# Editing a nanobody against a Bacillaceae GNAT acetyltransferase

The target was a GNAT family N-acetyltransferase from Bacillaceae, or possibly one domain of it.

Target sequence: MLFQIVNLFPIIAEIDGKPASISGMALFKRPPYPENPQGLEAYILNMYTLPEYRGKGLAGKLLECCIEESKQSGVKRIWLHATEAGEPLYAKMGFIKKNNEMEKFLQEGSKESTPSIQ

Starting nanobody: QVQLVESGGGLVQAGGSLRLSCVVSGSISSIYFAGWYRQAPGKQRELVAAILNEGITAYVDSVKGRFTISKDNAKKTVYLQMNSLKPEDTADYFCNLDSTPNGESNVWGQGTQVTVSS

In silico complex, binder last:
């Protein structure tokens, strides 16, 4: 039985000791697979640069901080959901767009069905 | 067409508490970023607390442990609970909101005055 542990915390880029750009990062563990034998992943939530600090490359620096924190945590895979506006930045930073994910939102009363296929 | 209305400011003795509210009106389906800023006379407006779409929060050091930002999506309202108030917290407090990750829909409220007497 594998346990999923979720830690959710902010990553903050500062200028002169004041917050300038903010993101969230979640660490979680999933069943291992060949590319990630430990099953440790990081998901980057929300990236927002405060209006007074825009145009200074802070979103890129913030993403670098997320990547560095992930490396120090032993993470093998970092992922996020990008807006169209953010895609050029993420591509420059080495993220690859993947189109093969599928999702289903479960309704009340349907949560008891569990796929047994692995 | 989005408007922000702050309330809850006033005069309070040091050590006291206030709860600021920021009610969002108009056609907005989600809050990507919300922040409380403050501006004392003769000083620059500074971020106090921020909350992102998934509930990630950030605070400046001077208010950590005393102030709590939160939101109620059903009421389209953002709150700032201010405890253990100090005279240096005296300022106009402004709500700032953005419905987009890129800052293009950023909106400010008109502010509410908080005065903390010794």
């Amino acid at each position: 039985m594998l346990f999923q542990i979720v830690n959710l915390f902010p990553i903050i880029a500062e200028i002169d000791g004041k917050p300038a750009s903010i993101s969230g990062m979640a660490l979680f563990k999933r069943p291992p697979y060949p590319e990630n034998p430990q099953g440790l992943e990081a998901y980057i939530l929300n990236m927002y640069t405060l209006p007074e600090y825009r145009g200074k490359g802070l979103a890129g620096k913030l993403l670098e901080c997320c990547i560095e924190e992930s490396k120090q945590s032993g993470v093998k895979r970092i992922w996020l959901h990008a807006t169209e506006a953010g895609e050029p930045l993420y591509a420059k930073m080495g993220f690859i767009k993947k189109n093969n994910e599928m999702e289903k939102f479960l309704q009340e009363g349907s949560k008891e069905s569990t796929p047994s296929i692995q | 067409q989005v408007q922000l209305v702050e309330s809850g400011g006033g005069l309070v003795q040091a050590g006291g508490s206030l709860r600021l509210s920021c009610v969002v009106s108009g056609s907005i389906s989600s809050i990507y970023f919300a922040g409380w800023y403050r501006q004392a006379p003769g000083k620059q407006r500074e971020l106090v607390a921020a909350i992102l779409n998934e509930g990630i929060t950030a605070y400046v050091d001077s208010v950590k442990g005393r102030f709590t930002i939160s939101k109620d999506n059903a009421k389209k309202t953002v709150y700032l609970q201010m405890n253990s108030l100090k005279p240096e917290d005296t300022a106009d407090y402004f709500c700032n909101l953005d419905s987009t990750p890129n800052g293009e829909s950023n909106v400010w409220g008109q502010g509410t005055q908080v005065t903390v007497s010794s």

Numbering ran sequentially along each chain, with no antibody scheme. The target's site combined a largely hydrophobic strand surface, including Leu8, Pro10, Pro19, Ile22 and Leu45, with a more polar loop region carrying Asn46, Tyr48 and Arg54. The nanobody's CDR2 lay mainly against the strands, while CDR1 and CDR3 met the loop.

Nothing was measured in a lab: the structures were predicted, and each effect was judged from the computed interface. Each trial started from the best design so far, called the template.

## Trial 1: p.Leu52His

The binder's Leu52, in CDR2, rested against the target's Ile22, Ser23 and Asn46. Versus the template, the histidine variant was predicted to bind far worse. It could not be placed reliably, so its contacts were unknown. A flat, polar ring probably made a poor substitute for leucine beside the hydrophobic Ile22.

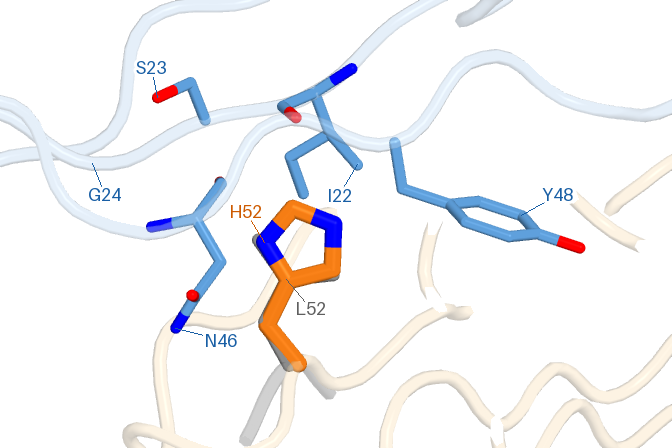
Binder edit p.Leu52His, with the old side chain gray, the new one orange, and target residues including Ile22, Ser23 and Asn46 blue. In every panel, a dashed line is a polar contact in that particular model; the text goes by what most predictions agree on, which may be fewer bonds.

## Trial 2: p.Ala58Glu

Further along CDR2, Ala58 set its methyl group against the target's Ile22. For predicted binding, glutamate here was strongly detrimental. No trustworthy arrangement of the complex emerged, but the likely cost was forcing a larger, charged group against a nonpolar surface.

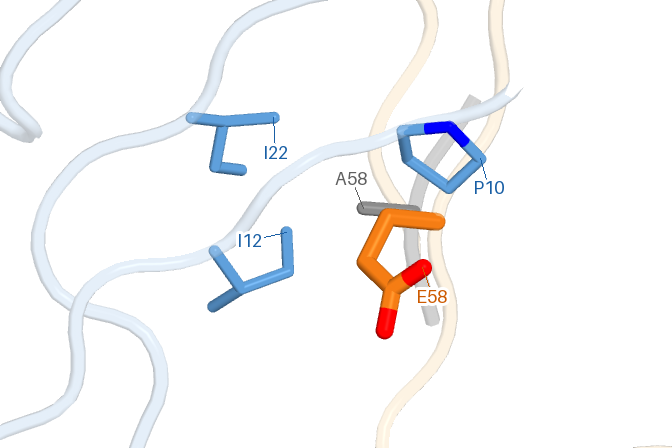
Binder edit p.Ala58Glu beside target Pro10, Ile12 and Ile22.

## Trial 3: p.Gly103Leu

Gly103 in CDR3 only grazed the target's Tyr48 and Arg54. What leucine did to modelled binding was weaken it, leaving the nanobody's placement uncertain. The loop may have needed glycine's backbone freedom, or lacked room for a bulky side chain.

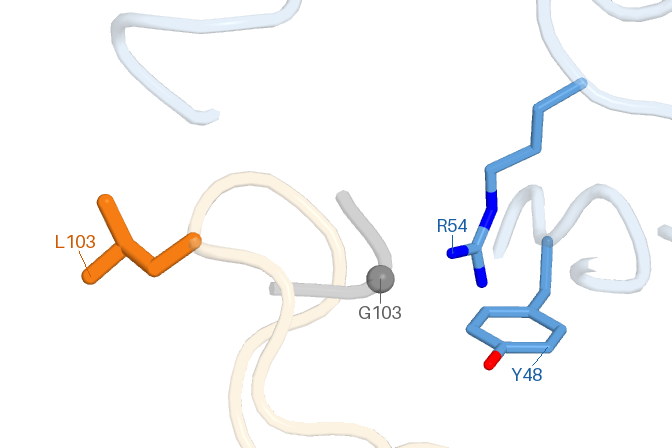
Binder edit p.Gly103Leu, laid onto the template's pose, near target Tyr48 and Arg54.

## Trial 4: p.Phe33Leu and p.Pro101Leu

Phe33 in CDR1 lay against the target's Tyr48 and Leu50, while Pro101 in CDR3 brushed its Met47, Tyr48 and Thr83. Compared with the template, the double variant was expected to bind far worse. It had no dependable pose. Losing an aromatic face or loosening CDR3 could each have done the damage, and this trial could not separate them.

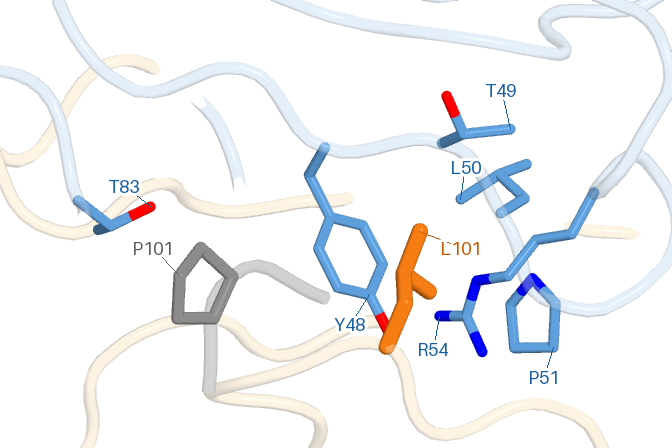
Binder edit p.Pro101Leu, laid onto the template's pose, with target residues including Tyr48, Arg54 and Thr83.

## Trial 5: p.Glu54Ala

Glu54 in CDR2 touched the target's Leu45 and hydrogen-bonded to its Asn46. For computed binding, alanine was beneficial, and the edit entered the template. Ala54 bonded to Asn46 through its backbone, and the binder's Ile56 picked up contact with Leu45. Trimming the glutamate probably removed a charge from a hydrophobic edge while preserving a polar link.

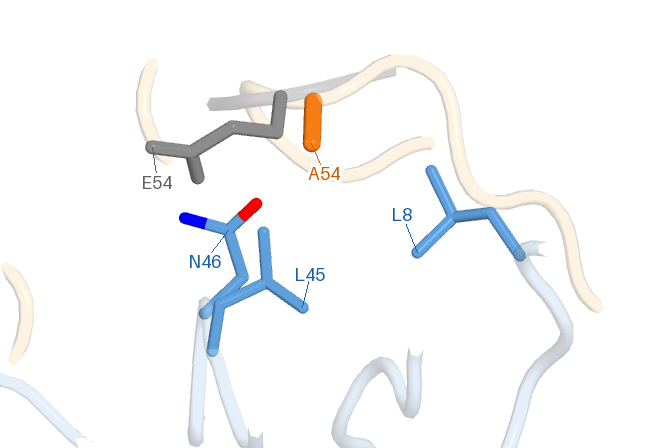
Binder edit p.Glu54Ala beside target Leu8, Leu45 and Asn46.

## Trial 6: p.Asn53Gly and p.Ile56Val

In CDR2, Asn53 scarcely reached the target's Asn46, whereas Ile56 covered its Leu8, Phe9, Pro10, Gly24 and Leu45. What the pair did to predicted binding was strengthen it, and both were carried forward.

Gly53 remained marginal to Asn46, and Val56 kept all the isoleucine's partners except Leu45. The contacts therefore did not explain the gain. Smaller residues may have let the loop settle more comfortably, but neither edit could be credited alone.

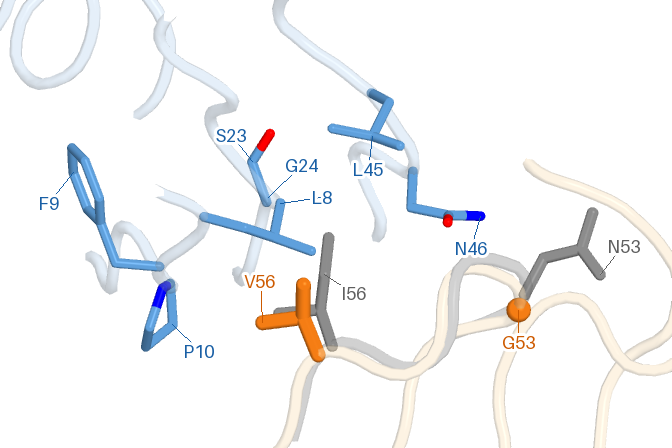
Binder edits p.Asn53Gly and p.Ile56Val with target residues including Leu8, Phe9, Pro10 and Asn46.

## Trial 7: p.Ala58Val

In this template, the binder's Ala58 made only glancing contact with the target's Ile12 and Ile22. Against the template, the valine variant was predicted to bind better, and it was kept.

Val58 nestled against Pro10, Ile12 and Ile22 of the target, apparently filling space that alanine had left open. Set beside the earlier glutamate, this suggested that the patch welcomed some extra volume, provided it was nonpolar.

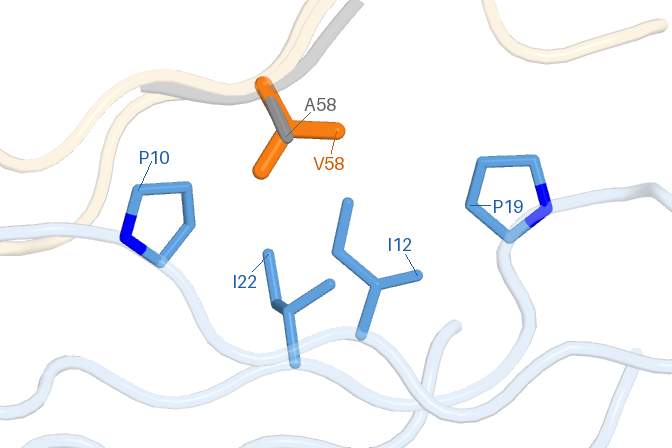
Binder edit p.Ala58Val beside target Pro10, Ile12, Pro19 and Ile22.

## Trial 8: p.Phe33Leu

The binder's Phe33 now spanned the target's Ile22, Tyr48 and Leu50, bridging strand and loop. For modelled binding, leucine alone was severely detrimental, and no reliable pose remained. Hydrophobicity seemed insufficient without the ring's breadth. This edit could have accounted for the loss in trial 4, although the effect of p.Pro101Leu stayed unknown.

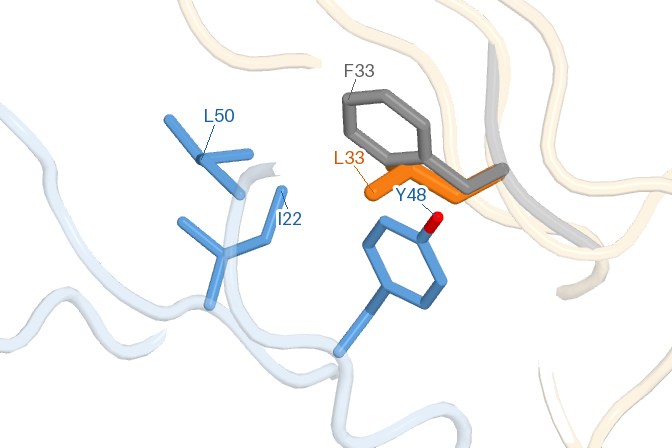
Binder edit p.Phe33Leu, laid onto the template's pose, near target Ile22, Tyr48 and Leu50.

## Trial 9: p.Gly53Leu and p.Ala54Gly

The binder's Gly53 skimmed the target's Asn46, while its neighbour Ala54 made a backbone hydrogen bond to that asparagine and leaned on target Leu45. The predicted effect of these edits on binding was to weaken it.

Leu53 gained no real contact. Gly54 kept the bond but lost Leu45, and the binder's Tyr32 lost its own backbone bond to Asn46. Either the missing methyl group or a reshaped loop could have been responsible.

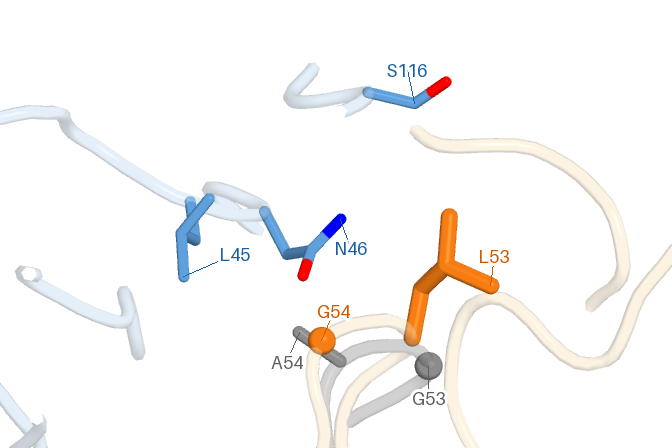
Binder edits p.Gly53Leu and p.Ala54Gly near target Leu45, Asn46 and Ser116.

## Trial 10: p.Asp98Pro

Asp98 in CDR3 sat against the target's Tyr48, hydrogen-bonded to it, and formed a salt bridge with target Arg54. For binding, proline was computed to be highly detrimental. The complex could not be modelled with confidence. Proline had no carboxylate to offer either partner and may also have distorted the base of CDR3.

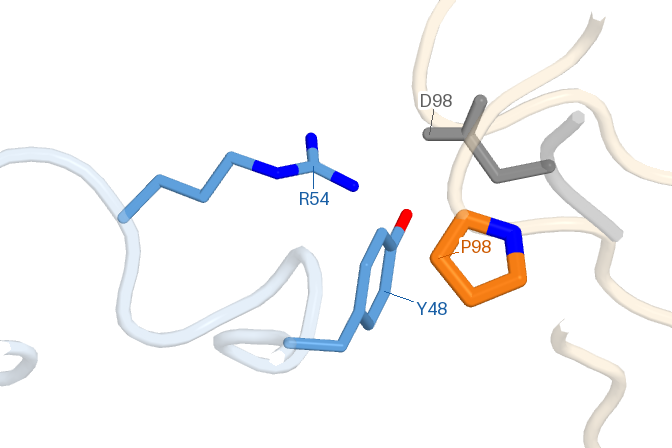
Binder edit p.Asp98Pro, laid onto the template's pose, near target Tyr48 and Arg54.

## Trial 11: p.Tyr32Arg and p.Asn106Phe

Tyr32 in CDR1 lay along the target's Asn46 and Tyr48, with hydrogen bonds from its backbone to Asn46 and to the backbone of target Met47. Asn106 in CDR3 hydrogen-bonded to Tyr48 and touched target Pro51. Versus the template, this variant was predicted to bind far worse.

No convincing pose was found. Both edits replaced partners of Tyr48, so either might have disrupted the fit around that ring.

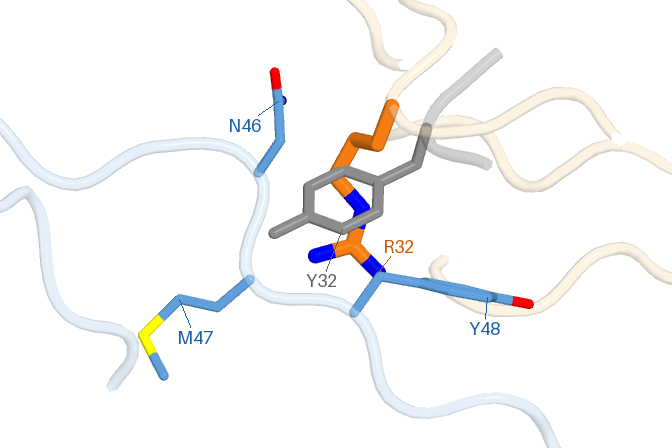
Binder edit p.Tyr32Arg beside target Asn46, Met47 and Tyr48.

## Trial 12: p.Ala54Asn and p.Asn106Met

The binder's Ala54 engaged the target's Leu45 and Asn46, and binder Asn106 met target Tyr48 and Pro51. For expected binding, the combination was very detrimental.

Asn54 touched Leu45 and Asn46, and Met106 still reached Pro51, but their predecessors' hydrogen bonds to Asn46 and Tyr48 were gone. Simple contact apparently could not replace those directional bonds, though each edit's share was unresolved.

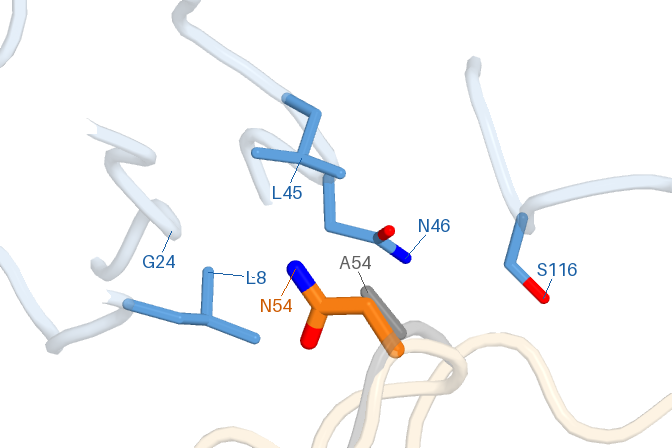
Binder edit p.Ala54Asn with target residues including Leu8, Leu45 and Asn46.

## Trial 13: p.Ala54Gly and p.Val58Thr

In CDR2, Ala54 contacted the target's Leu45 and Asn46, while Val58 occupied the patch formed by target Pro10, Ile12 and Ile22. What the pair did to computed binding was weaken it greatly.

Gly54 kept its bond to Asn46 but lost Leu45, Thr58 lost Ile12, and the binder's Tyr32 again gave up its backbone bond to Asn46. Threonine's hydroxyl probably suited the greasy patch poorly. The fall was steeper than in trial 9, which shared p.Ala54Gly, but neither trial isolated an edit.

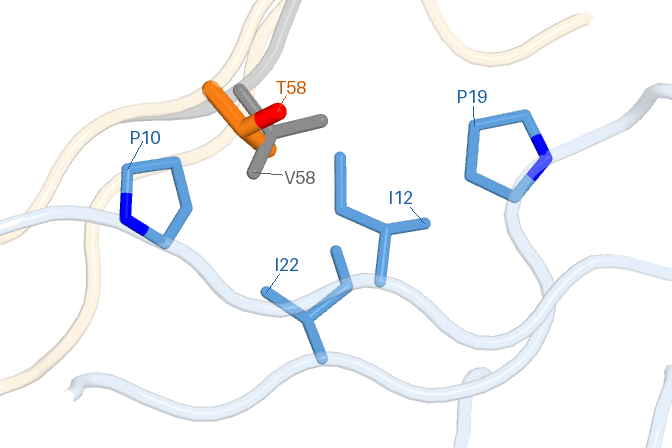
Binder edit p.Val58Thr beside target Pro10, Ile12, Pro19 and Ile22.

## Trial 14: p.Leu52Gln

The binder's Leu52 still rested on the target's Ile22, Ser23 and Asn46. Relative to the template, the glutamine variant was modelled as binding far worse.

Gln52 retained Asn46 and gained a hydrogen bond to the backbone of target Leu45, but left Ile22 and Ser23. Elsewhere, binder Tyr32 lost its backbone bond to Asn46, and framework Val60 parted from target Pro19. As with histidine, a polar group seemed a poor exchange for leucine's hydrophobic fit, even with a new bond.

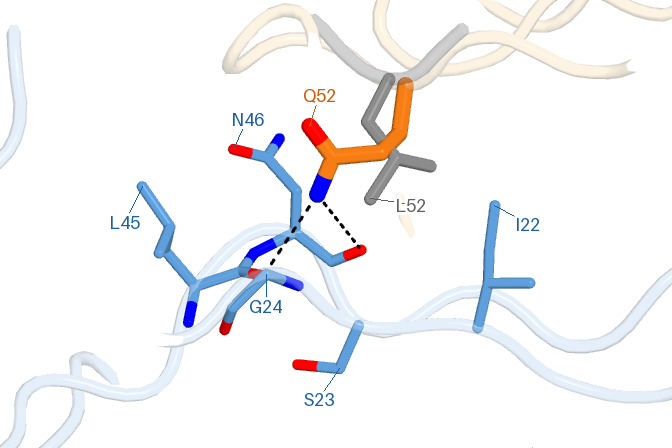
Binder edit p.Leu52Gln with target residues including Ile22, Ser23, Leu45 and Asn46.

## Trial 15: p.Phe33Trp

The binder's Phe33 sat among the target's Ile22, Tyr48 and Leu50. For predicted binding, tryptophan was detrimental, though less so than leucine had been. Trp33 kept the same partners, but the adjacent Tyr32 lost its backbone bond to target Asn46. The larger ring may have preserved the aromatic contact while nudging CDR1 out of register.

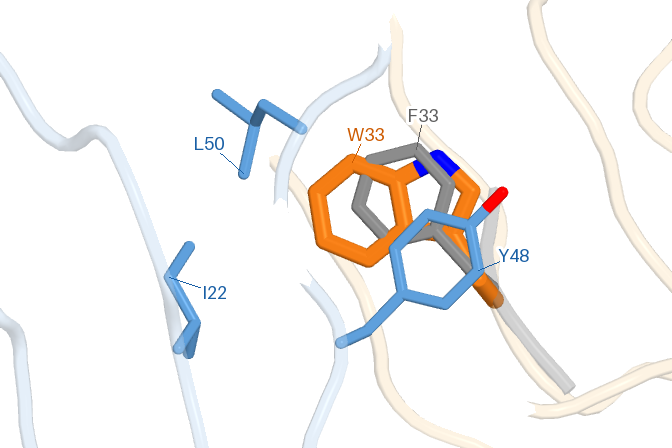
Binder edit p.Phe33Trp beside target Ile22, Tyr48 and Leu50.

## Trial 16: p.Tyr32Lys

The binder's Tyr32 held the target's Asn46, Met47 and Tyr48 through a mix of packing and hydrogen bonds. What lysine did to modelled binding was weaken it drastically.

Lys32 found no consistent partner, and binder Asn106 lost its hydrogen bond to Tyr48. A flexible, charged chain probably could not stand in for the tyrosine ring, a reading also compatible with the arginine in trial 11.

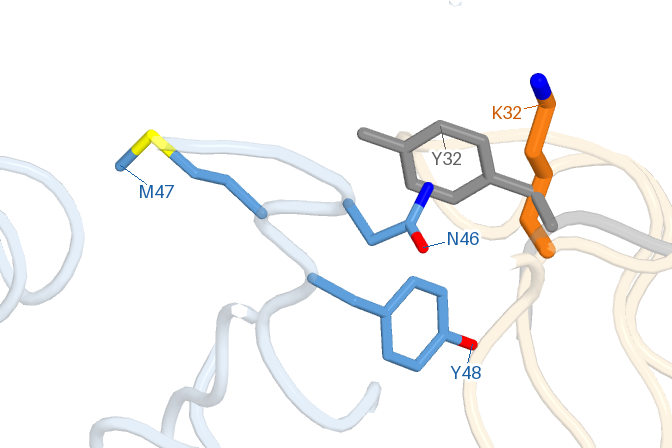
Binder edit p.Tyr32Lys beside target Asn46, Met47 and Tyr48.

## The design with p.Asn53Gly, p.Glu54Ala, p.Ile56Val and p.Ala58Val

The best design was the template from trial 7, whose edits all lay in CDR2. It was predicted to bind far better than the starting nanobody, although its interface was modelled with only moderate confidence.

Final sequence: QVQLVESGGGLVQAGGSLRLSCVVSGSISSIYFAGWYRQAPGKQRELVAAILGAGVTVYVDSVKGRFTISKDNAKKTVYLQMNSLKPEDTADYFCNLDSTPNGESNVWGQGTQVTVSS

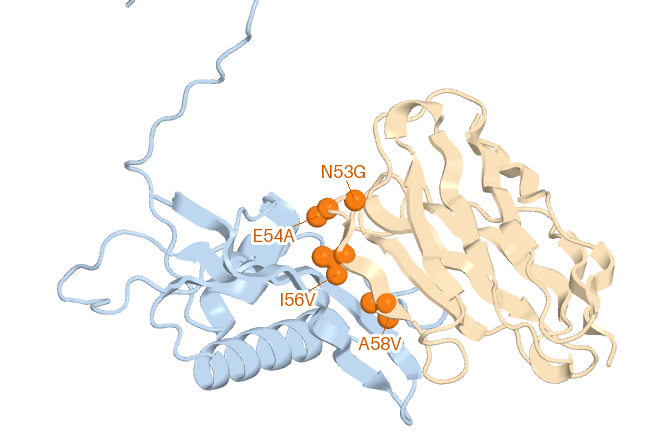
The whole final complex, with the target pale blue, the binder pale orange and side chains that differ from the start as orange spheres.

## What this target wanted from a binder

Against the target's strands, the predictions favored compact, nonpolar binder side chains: Leu52 on Ile22, Ala54 on Leu45, Val56 over Leu8, Phe9 and Pro10, and Val58 among Pro10, Ile12 and Ile22. Gly53 accompanied them, though its contribution was never separated from that of Val56.

Along the target's loop, they favored aromatic rings and well-placed polar groups. The binder's Tyr32 and Phe33 both met target Tyr48, binder Asp98 and Asn106 hydrogen-bonded to it, and Asp98 also paired with target Arg54. The backbones of binder Tyr32 and Ala54 held target Asn46. The framework completed the interface, with Tyr37 on target Glu52, Leu47 on Pro19 and Leu50, Val60 on Pro19 and Trp108 on Pro51, though none of these was edited.

On the binder, the predictions argued against polar residues at 52, glutamate at 54 or 58, lysine at 32, leucine or tryptophan at 33, proline at 98 and leucine at 103. Overall, they favored a snug hydrophobic fit in CDR2 that left the hydrogen bonds around the target's Asn46 and Tyr48 undisturbed.